# A minibinder for Immunity protein 50

The target is Immunity protein 50 of a polymorphic toxin system from Bacillales.

Target sequence: MIDKLKELIEGSFLEDIYLTGFVGIENEPAEFYADDRFLYFEFSDRFIEFESIDQFSRLRITIVDLIRHEFELEEDMIPGKSRISQVVFKNPLADASMCFYNFEARESGVLCDALQINLSNGQNIFLDPSFLGINMGGLDVQDVWKDNLIDGIVPKKTYIDFAH

Starting binder sequence: GKINLEYDGPPEEYEKFLEDLKKPIEAERKKKAGEPVEFEEKEFTLRHYAPDGELLTVTFILSPDELEIILRPYDPENN

Folding the sequences together gives this model.
């Protein structure tokens, strides 16, 4: 799986980041509700899917062809997706170094307890799956995740570079 | 998380936008019933303040089978 991630990431460029969800129109103003269990990075015609699994305790990272809608829709819900790359990245996209906390390779995908993405432009993006879904942010989100670790447990770090 | 879609333009345009948001559901119903589907792709743009106070441009692209939402930093030189 990690070799497939390297091939995809290094063989193309990030085109966008997607949230999946719905718009509710019963109240003013209308609101988009993200399904926080999922986050998608688009590369060419494929996606890297990040999923919060195991009761919001770990990330599962896979390569998929489609963005999922895994919730039941009510009458006042319009299914949708939100493109957010222009508000997530401060500068043009760059090479990345990723730090996987408690990395595991499995048949179903790559598993980790959290992910730090460090871009060559100096930006840091942390994915914490434990906030009833994926919370994405900077070093402040990483600090919160570290503060919630059990005392005396030091997560194992695995560094992987993705460069063009 | 959720994106609160505050609107600062004419109320009539917002009301029409809300009506248009229901059209993907209607188009899917018609498709399943074997009825003709007439649907024109529409684009509508709003301004929204993010939780950190940053002003964003929010573009809605309404198509027969989904709603796509594009977030961009507000650019006053490129309305």
């Amino acid at each position: 799986m990690i070799d497939k991630l390297k091939e995809l990431i290094e063989g193309s460029f990030l085109e966008d980041i997607y949230l999946t969800g719905f718009v509710g129109i019963e109240n003013e103003p209308a609101e988009f509700y993200a399904d926080d269990r999922f986050l998608y990075f688009e590369f060419s015609d494929r996606f890297i899917e990040f999923e919060s699994i195991d009761q919001f305790s770990r990330l599962r990272i896979t390569i998929v062809d489609l963005i999922r809608h895994e919730f039941e829709l009510e009458e006042d819900m319009i299914p949708g997706k939100s493109r957010i790359s222009q508000v997530v990245f401060k500068n043009p996209l760059a090479d990345a170094s990723m730090c996987f906390y408690n990395f595991e390779a499995r048949e179903s995908g790559v598993l980790c307890d959290a992910l730090q993405i460090n871009l060559s432009n100096g930006q840091n993006i942390f994915l914490d799956p434990s906030f009833l879904g994926i919370n994405m942010g900077g070093l402040d989100v990483q600090d919160v995740w570290k503060d919630n670790l059990i005392d005396g447990i030091v997560p194992k770090k695995t560094y992987i570079d993705f460069a063009h | 998380g959720k994106i609160n879609l505050e609107y600062d333009g004419p109320p009539e345009e917002y009301e029409k936008f809300l009506e248009d948001l229901k059209k993907p559901i209607e188009a899917e119903r018609k498709k399943k019933a074997g009825e003709p589907v007439e649907f024109e792709e529409k684009e509508f743009t709003l301004r929204h303040y993010a939780p950190d106070g940053e002003l964003l441009t929010v573009t809605f692209i309404l198509s027969p089978d989904e709603l796509e939402i594009i977030l961009r930093p507000y650019d006053p030189e490129n309305n």

No experimental measurements are used here; structures and binding outcomes alike are computational predictions.

## The helix, fourth strand and amino terminus

Consider E28Y in the helix of the starting binder, the first parent. Does it raise, lower or preserve binding? It roughly preserves predicted binding, so the parent stays. The start has no reliable placement on the target, leaving the contacts of binder Glu28 unknown. The new tyrosine rests against target Pro79, a common pairing of rings that brings no clear benefit in this trial.

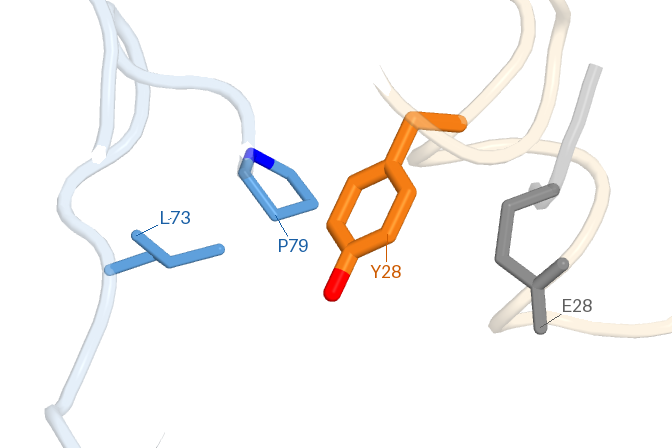
E28Y is shown with the old side chain gray, the new one orange, and target Leu73 and Pro79 blue. These views use one predicted model apiece and draw its polar contacts as dashes; a bond that most other predictions lack is treated as absent in the text.

Does E66D+I69Y, in the binder's fourth strand, weaken or strengthen binding? It is predicted to weaken it, and the pair is dropped. One edit shortens an acidic side chain, while the other replaces a branched hydrocarbon with a larger aromatic group. Neither parent nor variant docks convincingly, so contacts cannot explain the difference.

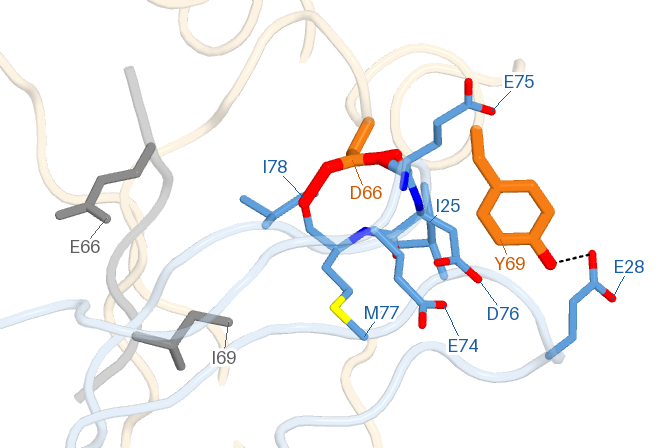
E66D+I69Y is shown with the old binder laid onto the new pose, near target Ile25, Glu28 and Glu74 through Ile78.

Is G1L+K2Y, in the binder's first strand, an improvement? No, computed binding is about the same, and the start remains the parent. Binder Leu1 lies against target Leu19, and binder Tyr2 hydrogen-bonds to target Glu31. Both pairings make chemical sense, but plausible contacts need not add up to a better design.

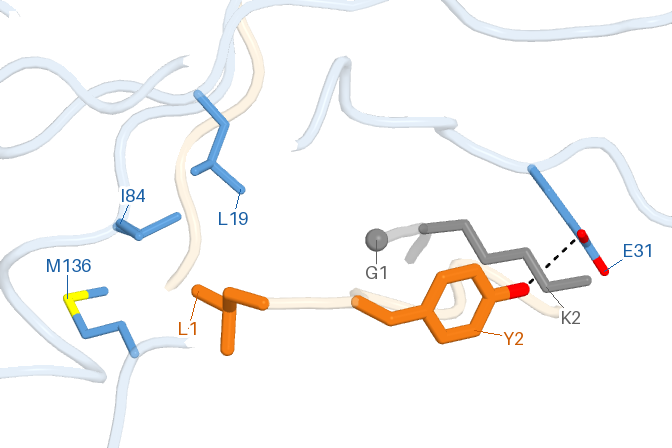
G1L+K2Y is shown with the old binder laid onto the new pose, near target Leu19, Glu31, Ile84 and Met136.

## The loop and the surface around target Val23

Is L5F+L67V a gain or a loss for binding? It is a predicted gain, and this variant becomes the parent. Where the start had no dependable pose, Phe5 in the binder's loop now lies across target Ala30, Glu31 and Phe32. In the fourth strand, binder Val67 meets target Val23 and Ile78, while its backbone hydrogen-bonds to the backbone of target Pro79 and Lys81.

Valine favors extended strands, and phenylalanine offers a broad packing surface. Either could help seat the binder, and this trial cannot divide the credit.

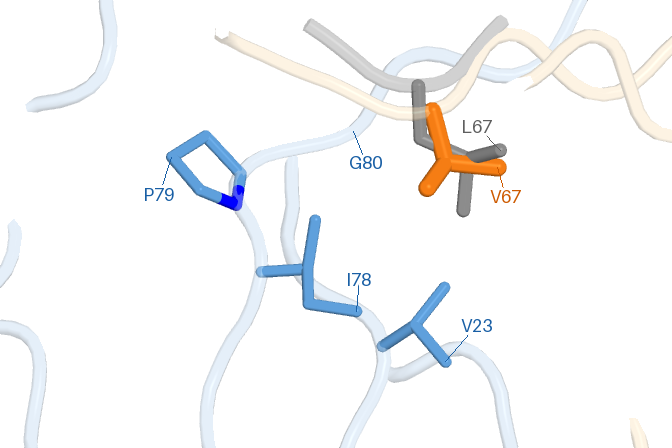
L67V is shown beside target Val23, Ile78, Pro79 and Gly80.

Suppose N4D+V67I is claimed to bind better than the parent. Do the predictions agree? No, they put the two about equal, and neither edit is kept. Binder Ile67 retains valine's packing and backbone bonds, suggesting room for an extra carbon. Binder Asn4 only grazes target Glu31, whereas Asp4 brings a like charge close to it. That could be repulsive, but the pair shows no net cost.

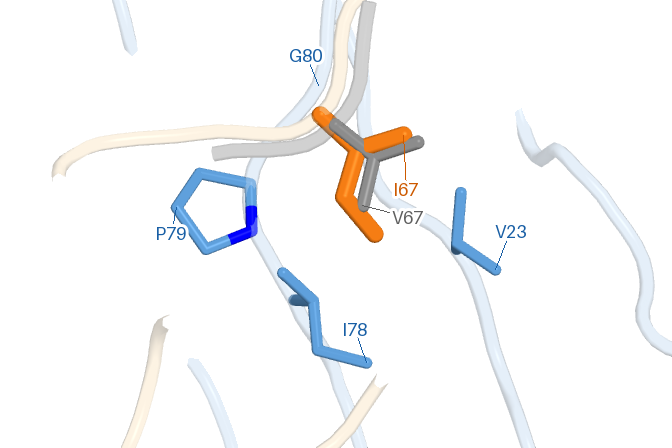
V67I is shown beside target Val23, Ile78, Pro79 and Gly80.

Consider L21I+I69E. Does it raise, lower or preserve binding? It sharply lowers predicted binding and is discarded. In the parent, binder Leu21 reaches from the helix to target Val23 and Ile25. Binder Ile69 sits against target Phe32 and Ser82, with backbone bonds to target Lys81 and Arg83. The variant has no reliable pose. Burying a charge near the phenylalanine is a likely cause, although the altered branching at binder position 21 could contribute.

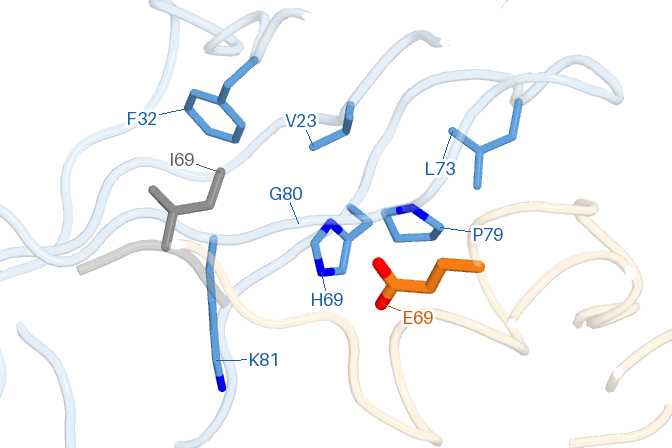
I69E is laid onto the parent's pose, with target Val23, Phe32, His69, Leu73, Pro79, Gly80 and Lys81.

Does F5W+V67N weaken or strengthen binding? It greatly weakens modelled binding, so the parent stands. Binder Phe5 covers target Ala30 through Phe32 and binder Val67 contacts target Val23 and Ile78, but the variant can no longer be placed with confidence. Tryptophan may be too bulky for its site, or asparagine's amide may lack partners among hydrocarbons. Both explanations remain open.

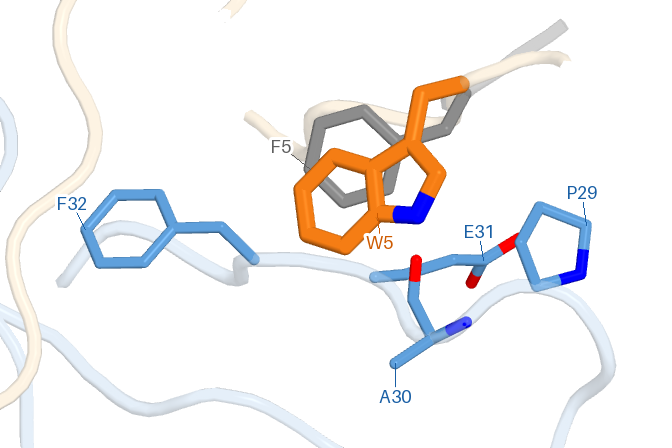
F5W is shown beside target Pro29, Ala30, Glu31 and Phe32.

## The helix and strand contacts

Does N4T+E28Y represent an improvement? Yes, predicted binding improves, and both edits join the parent. In place of asparagine's glancing contact, binder Thr4 packs against target Pro29 and Glu31 and hydrogen-bonds to the latter. Binder Glu28 has no consistent partner, whereas Tyr28 covers target Leu73, Ile78 and Pro79, a nonpolar patch suited to an aromatic ring.

E28Y alone makes little difference in the first trial. It may help only once the binder is well seated, or threonine may supply the gain.

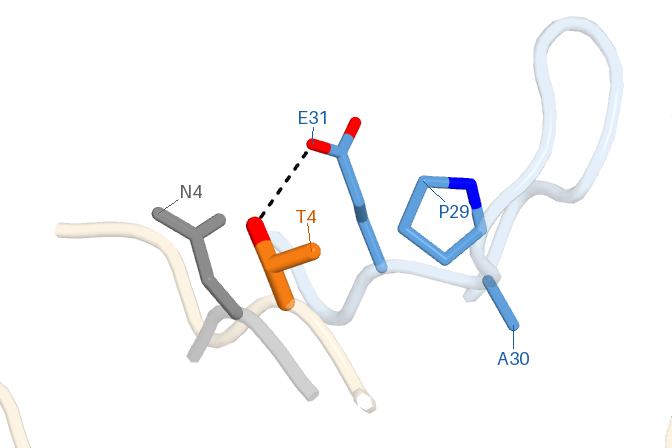
N4T is shown beside target Pro29, Ala30 and Glu31.

Would K22M+S63Y be a gain or a loss? The calculation indicates a loss, and the pair is left behind. Binder Met22 contacts target Ile25 as lysine does, and Tyr63 in the binder's third strand only brushes target Ile78, as serine does. The added hydrophobic surface finds no new partner, and the contacts do not explain the decline.

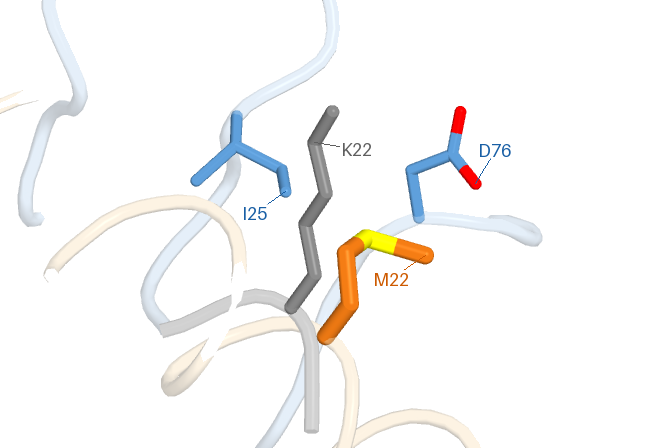
K22M is shown beside target Ile25 and Asp76.

Is it fair to say that I3M+I69W binds better than the parent? No, it is predicted to bind far worse and is not retained. In the parent, binder Ile3 and Ile69 both press against target Phe32, and each pairs its backbone with the target's. The variant loses any dependable placement. Both edits remove a side chain that favors strands, and tryptophan may also crowd the shared site, but their effects are not separated.

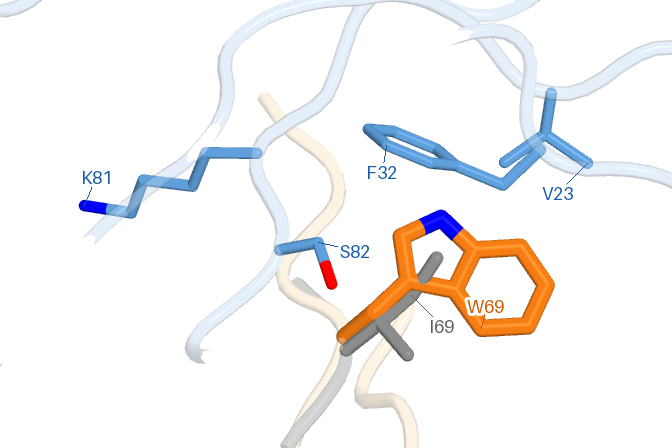
I69W is shown beside target Val23, Phe32, Lys81 and Ser82.

Consider I69E alone. Does it raise, lower or preserve binding? It lowers predicted binding severely, and the parent keeps Ile69. That isoleucine packs against target Phe32 and Ser82 where the backbones pair, while the glutamate variant has no convincing pose. The likely reason is the cost of stripping water from a carboxylate in a largely nonpolar site. This edit suffices for a large loss without L21I, whose own effect remains unknown.

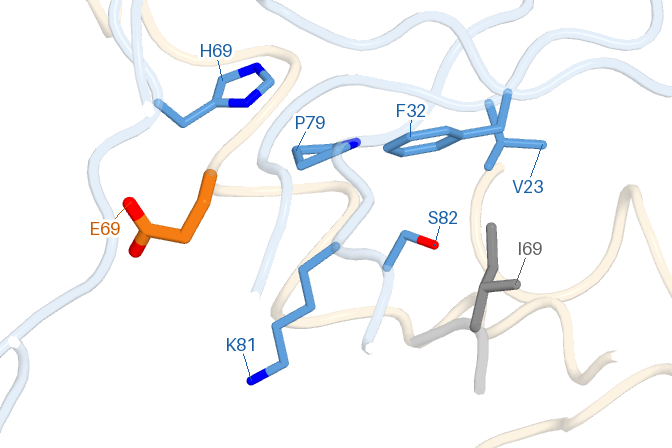
I69E is laid onto the parent's pose, with target Val23, Phe32, His69, Pro79, Lys81 and Ser82.

Does I69L+R72Q weaken or strengthen binding? It weakens computed binding, so neither edit is kept. Binder Leu69 preserves isoleucine's contacts, and binder Gln72 adds a hydrogen bond to target Gln86 while keeping arginine's packing there. Elsewhere, binder Phe17 and Leu18 reach target Pro29, and binder Ile25 reaches target Met77. However, binder Thr4 leaves target Pro29, and binder Leu21 leaves target Val23.

These shifts suggest a subtly different, less favorable seating. Which edit causes it is unclear, but added contacts evidently do not guarantee improvement.

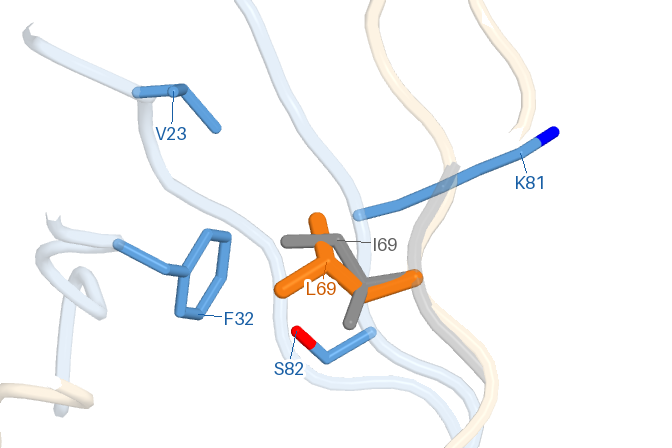
I69L is shown beside target Val23, Phe32, Lys81 and Ser82.

Is G1M+F5L an improvement? No, it is a predicted regression, and the parent is unchanged. Binder Met1 keeps glycine's backbone bonds to target Ala34 and Asp36 and adds packing against target Leu19. Binder Leu5 keeps its contacts with target Ala30 and Glu31 but trades target Phe32 for Val23, which binder Leu21 no longer contacts. Losing the aromatic pairing may be the cost, consistent with the earlier L5F+L67V result, although neither trial isolates position 5.

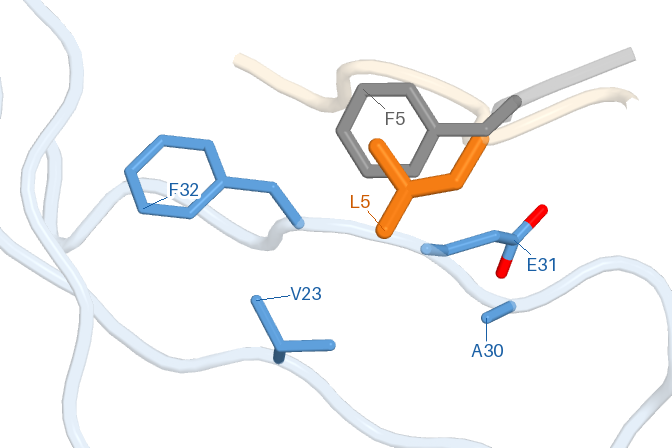
F5L is shown beside target Val23, Ala30, Glu31 and Phe32.

Should L71E+R72T, in the fourth strand, count as a gain or a loss? It is a loss in modelled binding and is set aside. Binder Leu71 packs against target Val87 and pairs its backbone with target Arg83; Glu71 does neither, only skimming target Arg83 and Gln86. Binder Thr72 keeps arginine's contact with Gln86. Although binder Ile25 gains target Met77 and binder Glu66 hydrogen-bonds to target His69, loosening this end of the strand probably outweighs those additions.

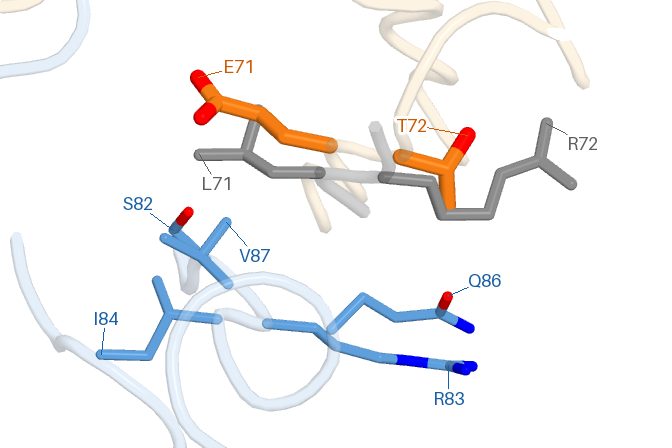
L71E+R72T is shown beside target Ser82, Arg83, Ile84, Gln86 and Val87.

## The target's acidic patches and their neighbors

Suppose R29E, in the helix, is claimed to beat the parent. Does the claim hold? No, predicted binding is about equal, and Arg29 stays. The binder's arginine rests against target Glu75, whereas glutamate makes only faint contact with target Glu74 through Met77. Reversing a charge beside this acidic stretch looks costly, so the tolerance suggests a peripheral site where water screens the charges.

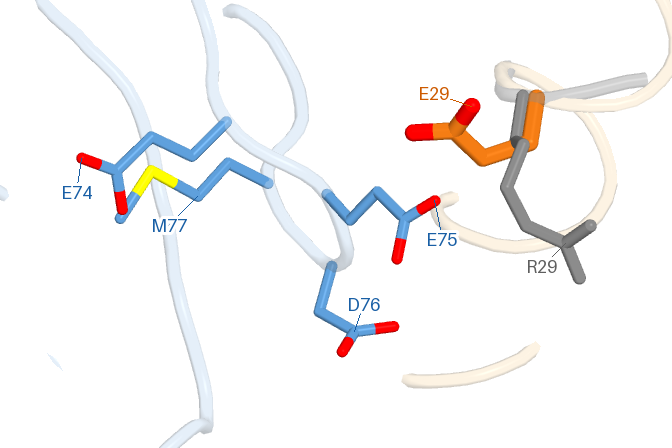
R29E is shown beside target Glu74, Glu75, Asp76 and Met77.

Consider P24A, also in the helix. Does it raise, lower or preserve binding? It raises predicted binding and enters the parent. Proline and alanine both merely graze target Ile78, so direct contact does not explain the gain. Elsewhere, binder Ile25 meets target Met77 and binder Glu66 hydrogen-bonds to target His69, while binder Thr4 loses its packing and hydrogen bond.

Proline lacks the backbone hydrogen that helical bonding uses, so alanine may permit a more regular, better seated helix. The same new contacts appear with L71E+R72T, so they alone do not ensure a gain.

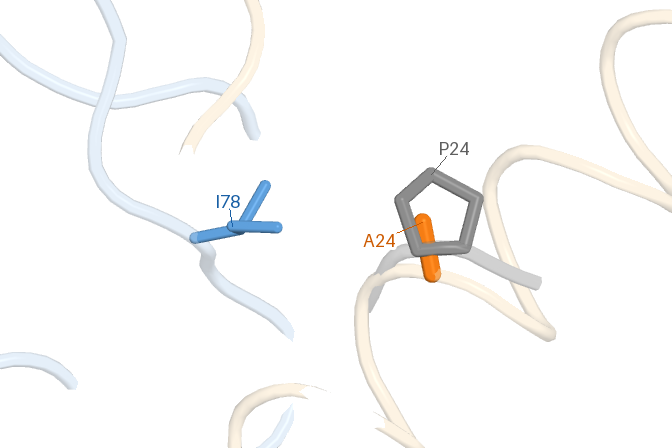
P24A is shown beside target Ile78.

Does T4N weaken or strengthen binding? Neither; predicted binding holds steady, and the parent keeps Thr4. That threonine now only brushes target Glu31, and asparagine has no lasting target contact. The bond from binder Glu66 to target His69 also disappears without evident cost. Threonine thus seems dispensable here, which points toward Tyr28 as the lasting benefit of N4T+E28Y, although Thr4 may matter while Pro24 is present.

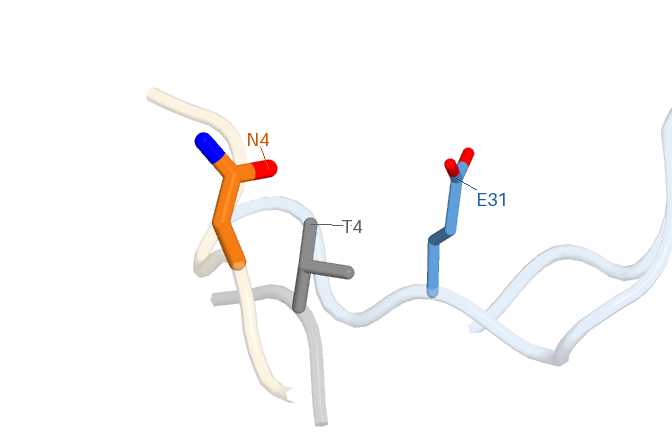
T4N is shown beside target Glu31.

## The whole interface

The best design carries N4T+L5F+P24A+E28Y+L67V. It is predicted to bind far better than the start, with a confidently modelled interface.

Final binder sequence: GKITFEYDGPPEEYEKFLEDLKKAIEAYRKKKAGEPVEFEEKEFTLRHYAPDGELLTVTFILSPDEVEIILRPYDPENN

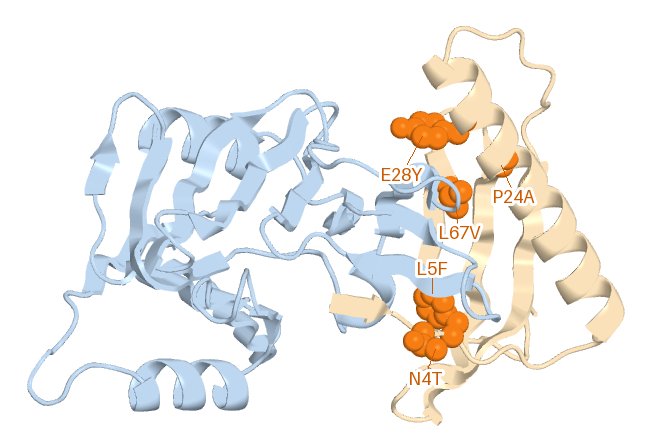
The final complex is shown with the target pale blue, the binder pale orange, and side chains that differ from the start as orange spheres.

The predictions favor a binder that pairs backbones with the target and fills the adjoining surface with nonpolar side chains. In the fourth strand, binder Val67, Ile69 and Leu71 bond along target Pro79, Lys81 and Arg83. Position 67 accepts valine or isoleucine, position 69 fares best with isoleucine, and leucine suits position 71. Between and beside them, acidic residues fit: binder Glu66 and Glu68 form salt bridges with target Lys81 and Arg83, respectively.

At the amino terminus, binder Gly1 and Ile3 pair with the backbone of target Ala34 and Phe32, and binder Lys2 forms a salt bridge with target Glu31. Phenylalanine appears preferable at binder position 5, though it is not among the final model's main contacts, while position 4 is permissive.

Along the helix, the predictions favor alanine over proline at position 24. Binder Leu21 and Ile25 supply nonpolar packing, and binder Tyr28 covers target Leu73, Ile78 and Pro79.

The clearest thing to avoid is glutamate at binder position 69. On the less certain evidence of paired edits, the predictions also disfavor large aromatics there, tryptophan at position 5, and polar or charged replacements at positions 67 and 71.